The target is a luciferase-like monooxygenase from Rhodococcus, possibly a single domain of it: MVVSADAVVADDDATARELASTYGHWTHSIRSGHGAIPYPDPETTPPLTDEERALVDDRIVTQFVGAPSSVAERLDTLRRVTDADELVVTSVTHGHEDRLRSYELLAREWGLARVRAA

The starting binder is a nanobody (VHH) of 118 residues: QVQLVESGGGLVQPGGSLRLSCAASGFTFINYLMNWYRQVPGQGLEWVTSIVLKVLLFYADSVKGRFTVSRDNPKSTVSLQMNSLKPEDTGVYYCMAESYYYYNEYHWGQGTQVTVSS

In silico complex, binder last:
């Protein structure tokens, strides 16, 4: 069984949360019927209103956001509870480099943790 | 001593399929994240997909749903199944091994040509 997961990974939790902070804005643009906007820049995007957040909170809470070890542990829990054979991880961020960095950090953490445990 | 050898490239029509293979030797394969990259004519080197220990998979948006990466750890091979090929997939495909332990340890293959043309 293949399970998909949406993740944002950075060197620390605070950085990851900042990079992920506009996911709700992006989701809201899709659901509002006006078409998707480009993924918004966290530096220039104001916080969601309470009304806006309520409309997209289901998507925000399903993201795996954090430092590499935290995200890897939560993904391993997902793998176990779903009995997944494979996890396909996707990241959406304003910057392309931040997306690739998420993949690199998570891949290294996952591999190191599992090789050490063996 | 370390060697990565790609194979399976060739000429294929749009909508066709190819399966690339990469045989690795000279290092402990399970300690490495395995990657596919491609050099597209007129563009830089583009990351395509990564696989960690057969379980954690990452795909570039442009190939998701069409390409499937897999690895055979006992045989020290990684494969890329490419379906629904498009002219924009034309390029030289490289296998790359990246150490979980050492930040700067990368091994590259020599590449295999994939050409998608009518």
């Amino acid at each position: 069984m293949v399970v998909s997961a949406d993740a944002v990974v950075a060197d620390d939790d605070a950085t990851a949360r900042e990079l992920a902070s506009t996911y709700g804005h992006w989701t809201h643009s899709i659901r509002s019927g006006h078409g998707a906007i480009p993924y918004p820049d966290p530096e220039t995007t104001p916080p969601l209103t309470d009304e806006e957040r309520a409309l997209v909170d289901d998507r925000i809470v399903t993201q795996f956001v954090g430092a590499p070890s935290s995200v890897a542990e939560r993904l391993d829990t997902l793998r176990r509870v779903t009995d997944a054979d494979e996890l396909v991880v996707t990241s959406v961020t304003h910057g392309h480099e931040d997306r690739l960095r998420s993949y690199e950090l998570l891949a290294r953490e996952w591999g190191l943790a599992r090789v050490r445990a063996a | 001593q370390v060697q990565l050898v790609e194979s399976g490239g060739g000429l294929v029509q749009p909508g066709g399929s190819l399966r690339l293979s990469c045989a690795a030797s000279g290092f402990t394969f399970i300690n490495y994240l395995m990657n596919w990259y491609r050099q597209v004519p007129g563009q830089g080197l583009e990351w395509v997909t990564s696989i960690v220990l057969k379980v954690l998979l990452f795909y570039a948006d442009s190939v998701k749903g069409r390409f499937t990466v897999s690895r055979d750890n006992p045989k020290s091979t990684v494969s890329l199944q490419m379906n629904s090929l498009k002219p924009e997939d034309t390029g030289v495909y490289y296998c790359m091994a990246e150490s979980y332990y050492y930040y700067n340890e990368y091994h590259w293959g020599q590449g295999t040509q994939v050409t998608v043309s009518s």

The site combines a target strand, E86 to T90, with a helical surface running from R99 to R116. The binder's CDR2 pairs with the strand through backbone hydrogen bonds and lays hydrophobic side chains against the target's V89, Y103, L106, A107 and W110. CDR3 meets the helical surface from R108 to V115, and the framework reaches T90, R99, L100 and Y103. Residues are numbered sequentially along each chain, without an antibody scheme, and every change is to the binder. All structures and effects described here come from computational prediction, and none has been measured.

The first mutant combines F58M in CDR2 with E105D in CDR3. F58 lies against the target's V89, Y103, L106 and A107, while E105 has no lasting contact. Predicted affinity increases, and both changes are kept. M58 holds the same neighbors except V89, and D105 stays clear of the target. Elsewhere, binder I30 reaches target V115 and binder L56 loses target L87. Flexible methionine may fit this patch more easily than a rigid ring, though the two changes are not separated.

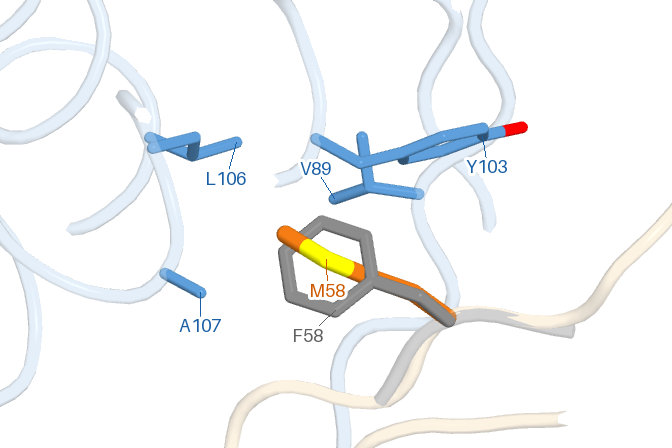
F58M with target V89, Y103, L106 and A107, showing the old side chain in gray, the new one in orange and target residues in blue. Each close-up shows one of several predicted models, with close polar atoms joined by dashes; the discussion ignores those that don't recur across predictions.

Next come I30F in CDR1 and L56V in CDR2. I30 touches target V115, and L56 sits among target V89, L106 and W110. Predicted affinity decreases sharply, with no reliable binding pose. Valine may be too short to fill the space between strand and helix, or the ring at 30 may be too bulky.

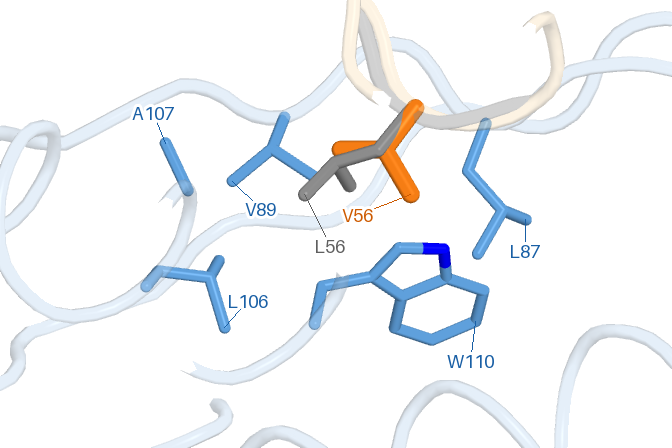
L56V among target L87, V89, L106, A107 and W110.

Another mutant carries V55F, L56E, Y101F and Y103M. V55 hydrogen-bonds through its backbone to target L87 and touches W110, beside the hydrophobic patch that L56 occupies. Binder Y101 contacts target L112 and R116, and binder Y103 contacts R108. The result is a large decrease in predicted affinity, and the binder cannot be placed with confidence. Burying a carboxylate at 56 is the most obvious suspect, since it would give up water without gaining a charged partner.

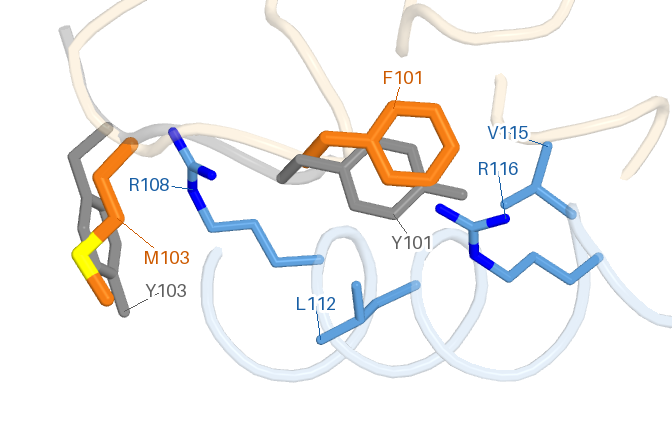
Y101F and Y103M, overlaid on the earlier pose, with target R108, L112, V115 and R116.

L33V shortens a CDR1 residue resting on target A107, and L53M replaces a CDR2 leucine lying along target G111, R114 and V115. Predicted affinity decreases. V33 still reaches A107, but M53 keeps only R114. Binder I30 also loses V115, while binder Y100 gains a backbone hydrogen bond to R108. Thinner coverage around target V115 may account for the loss.

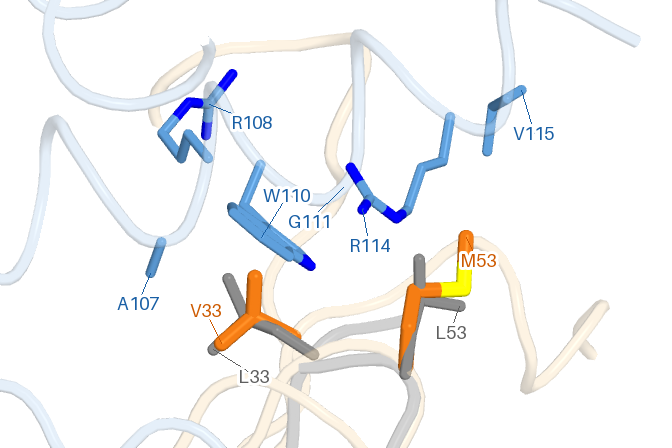
L53M and L33V with target A107, G111, R114 and V115.

V52T and Y100N alter a CDR2 valine that contacts target A107 and W110, and a CDR3 tyrosine that covers target G111, L112 and V115. Predicted affinity falls steeply, and no dependable pose emerges. Both changes put polar groups against largely nonpolar surface, and asparagine also gives up the ring's broad face.

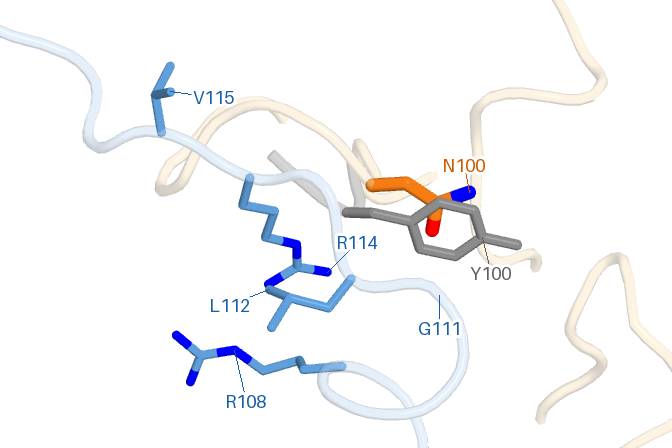
Y100N near target R108, G111, L112, R114 and V115.

The next mutant has L53A, L56V, Y100P and Y102V. L53 and Y100 both border target G111 and V115, L56 meets V89, L106 and W110, and Y102 only grazes R108. There is a large drop in predicted affinity, with the binder's position left uncertain. Every replacement is smaller, so lost hydrophobic contact is plausible, and proline may also distort CDR3.

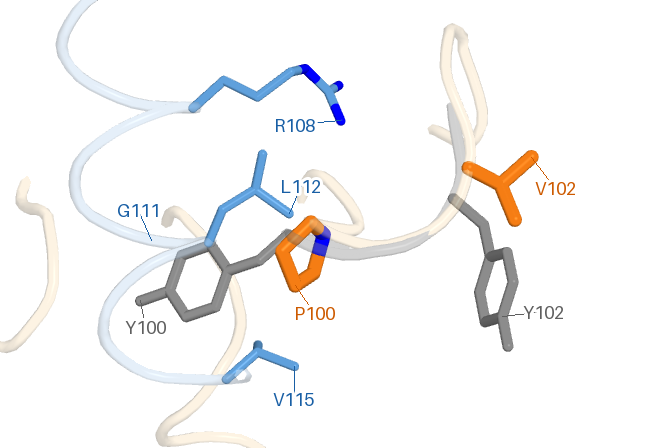
Y100P and Y102V with target R108, G111, L112 and V115.

L56M and Y100W keep both positions large and hydrophobic. The old leucine contacts target V89, L106 and W110, and the old tyrosine G111, L112 and V115. Predicted affinity decreases greatly, without a trustworthy pose. Hydrophobicity alone appears insufficient, and at least one of these positions probably needs a particular shape.

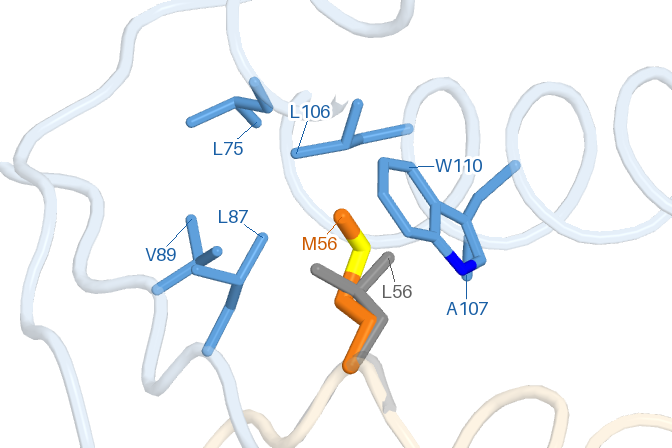
L56M with target L75, L87, V89, L106, A107 and W110.

V55W and M58Y bring aromatic rings into CDR2, where V55 meets target L87 and W110, and M58 meets target Y103, L106 and A107. Predicted affinity is far lower, and the complex is no longer well defined. Phenylalanine fits at 58 in the starting design, so tyrosine's added hydroxyl or the bulk of tryptophan at 55 could be responsible.

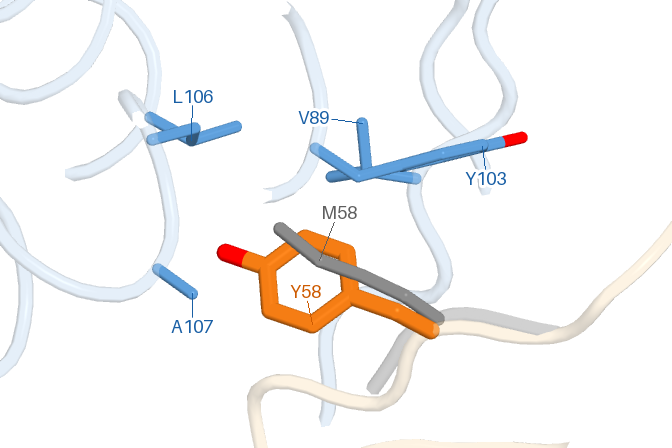
M58Y, overlaid on the earlier pose, with target V89, Y103, L106 and A107.

Within CDR3, Y100S replaces the ring over target G111, L112 and V115, and Y102W enlarges a residue that just brushes R108. A large decrease in predicted affinity follows, with no credible pose. Serine cannot cover what tyrosine does, which makes it the likelier cause, although tryptophan could also disturb the loop.

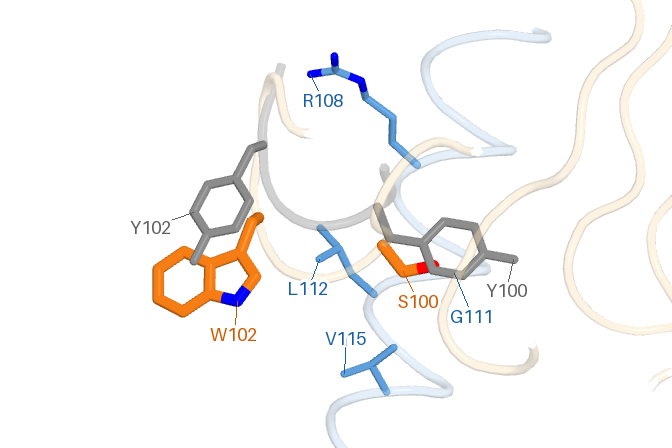
Y100S and Y102W beside target R108, G111, L112 and V115.

N31S changes a CDR1 residue at the fringe of target V115. It comes with L57Y, at a residue whose backbone bonds to target L87 and V89 and whose side chain lies by E86. Predicted affinity drops heavily, and the binding mode is unresolved. A large ring may crowd the strand pairing, but an effect of serine on CDR1 cannot be excluded.

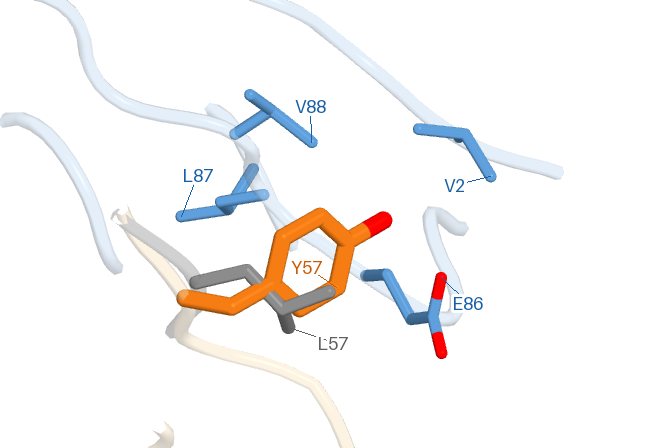
L57Y, overlaid on the earlier pose, with target V2, E86, L87 and V88.

V52I lengthens the side chain facing target A107 and W110, while L57E replaces the leucine next to target E86. Predicted affinity decreases by a wide margin, and the binder finds no convincing position. Repulsion between the two glutamates is a reasonable explanation, and isoleucine may add crowding at the helix.

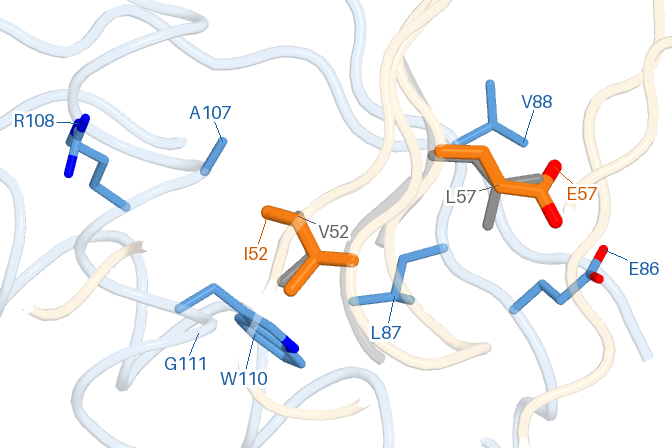
V52I and L57E, overlaid on the earlier pose, with target E86, L87, V88, A107 and W110.

E98P is paired with Y100N in CDR3. E98 forms a salt bridge with target R108 while sitting near the like-charged E104, and Y100 covers target G111, L112 and V115. The decrease in predicted affinity is large, and no pose is well supported. Y100N has now done poorly with different partners, which points to the lost ring, though proline also removes a charge and constrains the backbone.

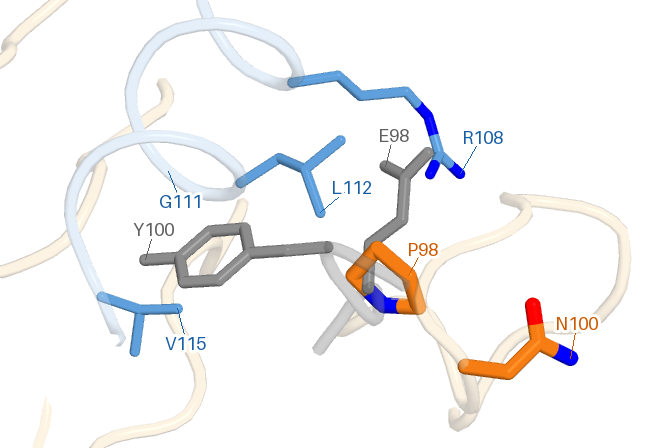
Y100N and E98P, overlaid on the earlier pose, with target R108, G111, L112 and V115.

The following mutant carries K54L, L57K, Y103P and Y106K. K54 skims target D85 and E86, and L57 lies against E86. Binder Y103 rests on target R108, and binder Y106 has no regular partner. Predicted affinity increases, so this becomes the best design so far. K57 forms a salt bridge with E86 and preserves the backbone bonds to L87 and V89, while binder V55 gains side contacts with target R79, E86 and L87. L54 and P103 touch the target only lightly, and K106 stays clear. The new charge pair is the likeliest contributor, consistent with the result for L57E, but it is not tested alone.

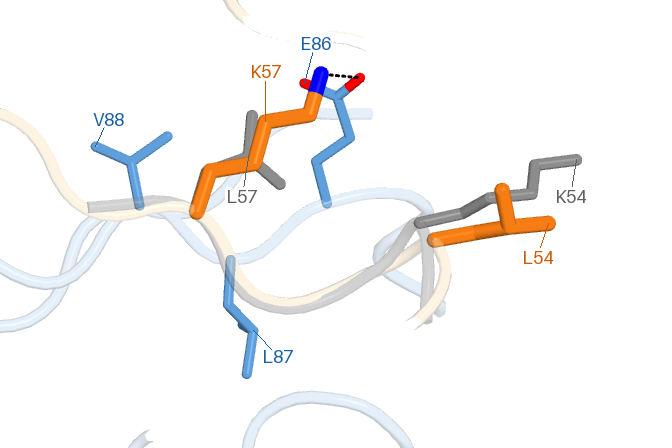
L57K and K54L with target E86, L87 and V88.

L33Y puts a ring where leucine meets target A107, and E98D shortens the acid that pairs with target R108 near E104. The pair increases predicted affinity and is carried forward. Y33 still contacts A107, and D98 keeps both the salt bridge and the proximity to E104. Binder K106 now comes near the like-charged R108. These contacts do not explain the gain, although tyrosine may cover the small alanine more fully.

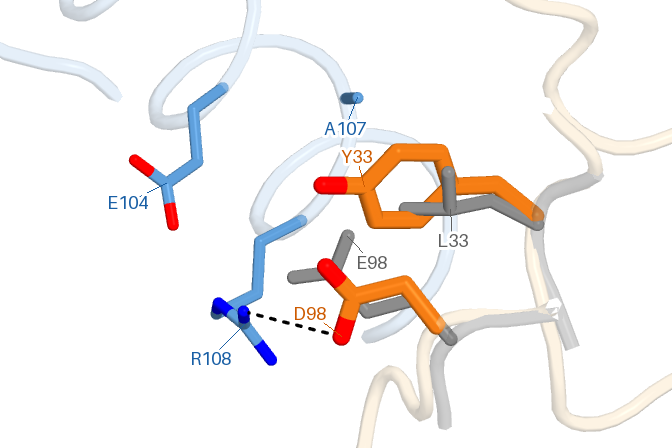
E98D and L33Y with target E104, A107 and R108.

L56S and K57D alter neighbors in CDR2, the leucine among target V89, L106 and W110 and the lysine paired with E86. Predicted affinity decreases drastically, leaving no reliable pose. Serine probably leaves the hydrophobic patch unfilled, while aspartate would turn an attraction into a repulsion.

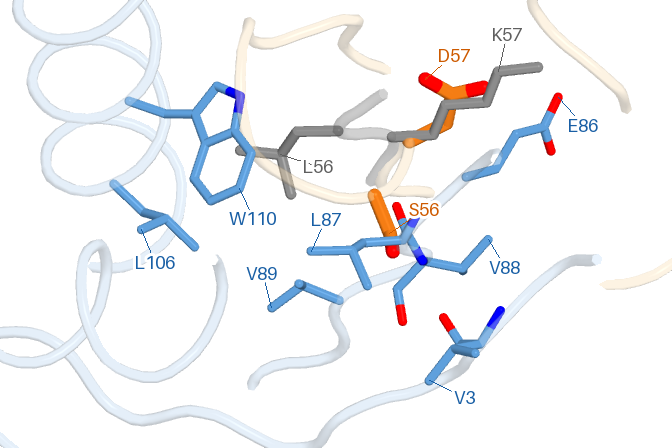
K57D and L56S, overlaid on the earlier pose, with target E86, L87, V89, L106 and W110.

V52T, L53G, L54K and V55G rewrite a continuous stretch of CDR2. V52 contacts target A107 and W110, L53 contacts R114 and V115, and L54 grazes D85 and E86. V55 meets R79, E86, L87 and W110. Predicted affinity is much reduced, and the binder's placement is uncertain. L54K only restores the starting residue, so suspicion falls more on the others, especially the glycines, which remove side chains and may loosen the loop.

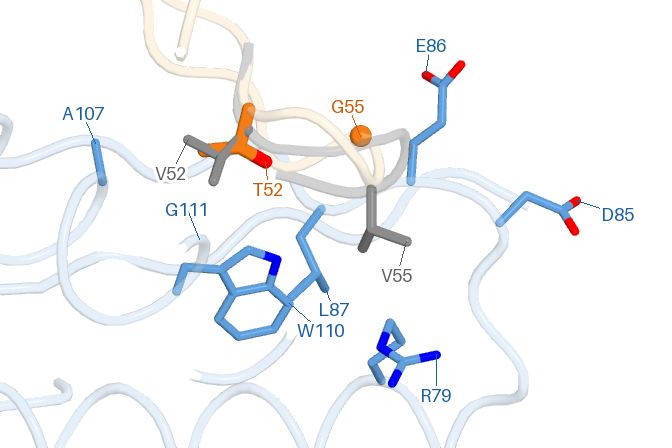
V55G and V52T with target R79, E86, L87, A107 and W110.

I30L swaps the residue touching target V115 for its isomer, and D98N neutralizes the partner of target R108. Predicted affinity is essentially unchanged, and the best design so far stands. L30 only brushes V115, and N98 has no persistent contact. Binder P103 settles against R108, while binder K106 is no longer close to it. The salt bridge therefore seems dispensable here, perhaps because the repulsions at target E104 and R108 disappear with it.

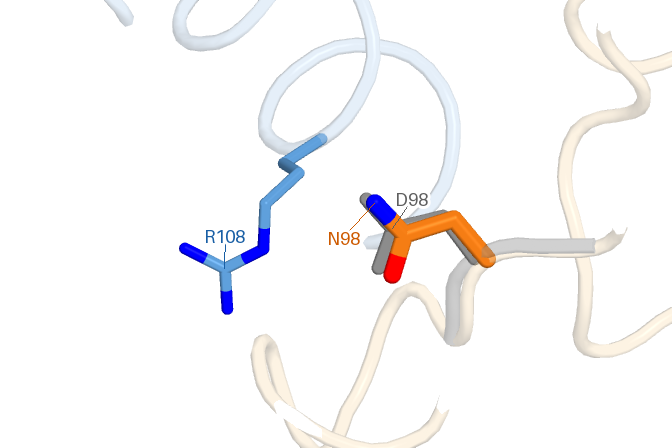
D98N beside target R108.

Another CDR2 mutant combines V52T, L53F, K57L and M58L. V52 faces target A107 and W110, L53 faces R114 and V115, K57 pairs with E86, and M58 meets Y103 and A107. Predicted affinity decreases sharply. T52 keeps its neighbors, F53 adds G111, and L57 adds V88 but cannot form the salt bridge. L58 trades A107 for V89. Binder L54 and Y100 gain helix contacts, while V55 loses its nonpolar contact with target L87. The extra contacts apparently do not make up for the lost charge pair or a polar group at 52, though no single cause is isolated.

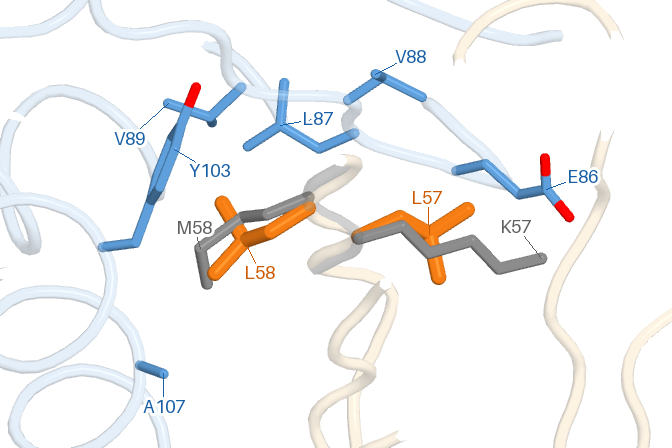
K57L and M58L with target E86, L87, V88, V89, Y103 and A107.

Y33E and Y100T replace the tyrosines over target A107 and over target G111, L112 and V115, respectively. Predicted affinity suffers a large decrease. E33 remains against A107, and T100 keeps G111 and L112 but loses V115. The like-charge approaches of binder D98 and K106 also vanish. A charge against alanine and reduced coverage of the helix are both plausible costs.

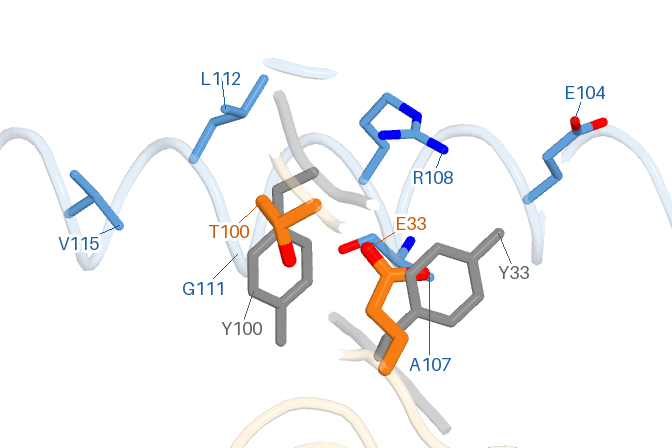
Y100T and Y33E with target E104, A107, R108, G111, L112 and V115.

The best design overall is the mutant that adds L33Y and E98D to the earlier F58M, E105D, K54L, L57K, Y103P and Y106K. Its predicted affinity is far above that of the starting design, and its interface is modelled with confidence: QVQLVESGGGLVQPGGSLRLSCAASGFTFINYYMNWYRQVPGQGLEWVTSIVLLVLKMYADSVKGRFTVSRDNPKSTVSLQMNSLKPEDTGVYYCMADSYYYPNDKHWGQGTQVTVSS

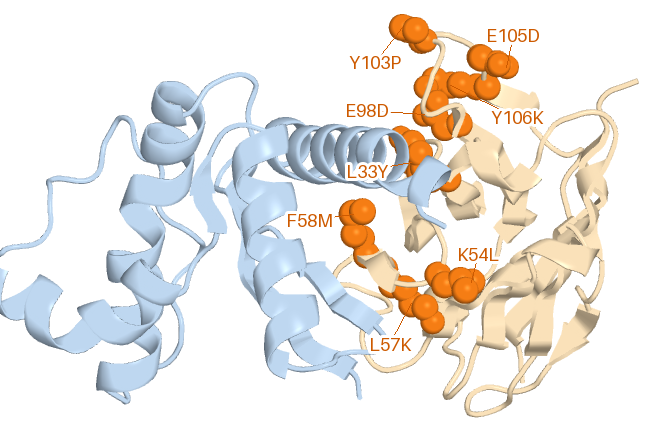
The whole final complex, with the target in pale blue, the binder in pale orange and side chains that differ from the start as orange spheres.

The predictions favor a binder whose CDR2 pairs with the target strand, with the backbones of 55 and 57 bonded to target L87 and V89, and lysine at 57 facing E86. Around that pairing they favor valine at 52 and 55, leucine at 53 and 56, and methionine at 58, covering the nonpolar surface from target Y103 to V115. They also favor tyrosine at 100 over target G111, L112 and V115, and tyrosine at 33 over A107. The acid at 98 appears optional. Binder W47, Y59, D61 and K64 contact the target but are never varied, so their importance is untested.

The changes to avoid are an acid at 57 or 33, small or polar residues in the hydrophobic contacts, and extra bulk at 55. Every mutant that replaces L56 or Y100 has much lower predicted affinity, even with another large hydrophobic residue. Because changes always come in groups, each of these preferences is an inference from combinations.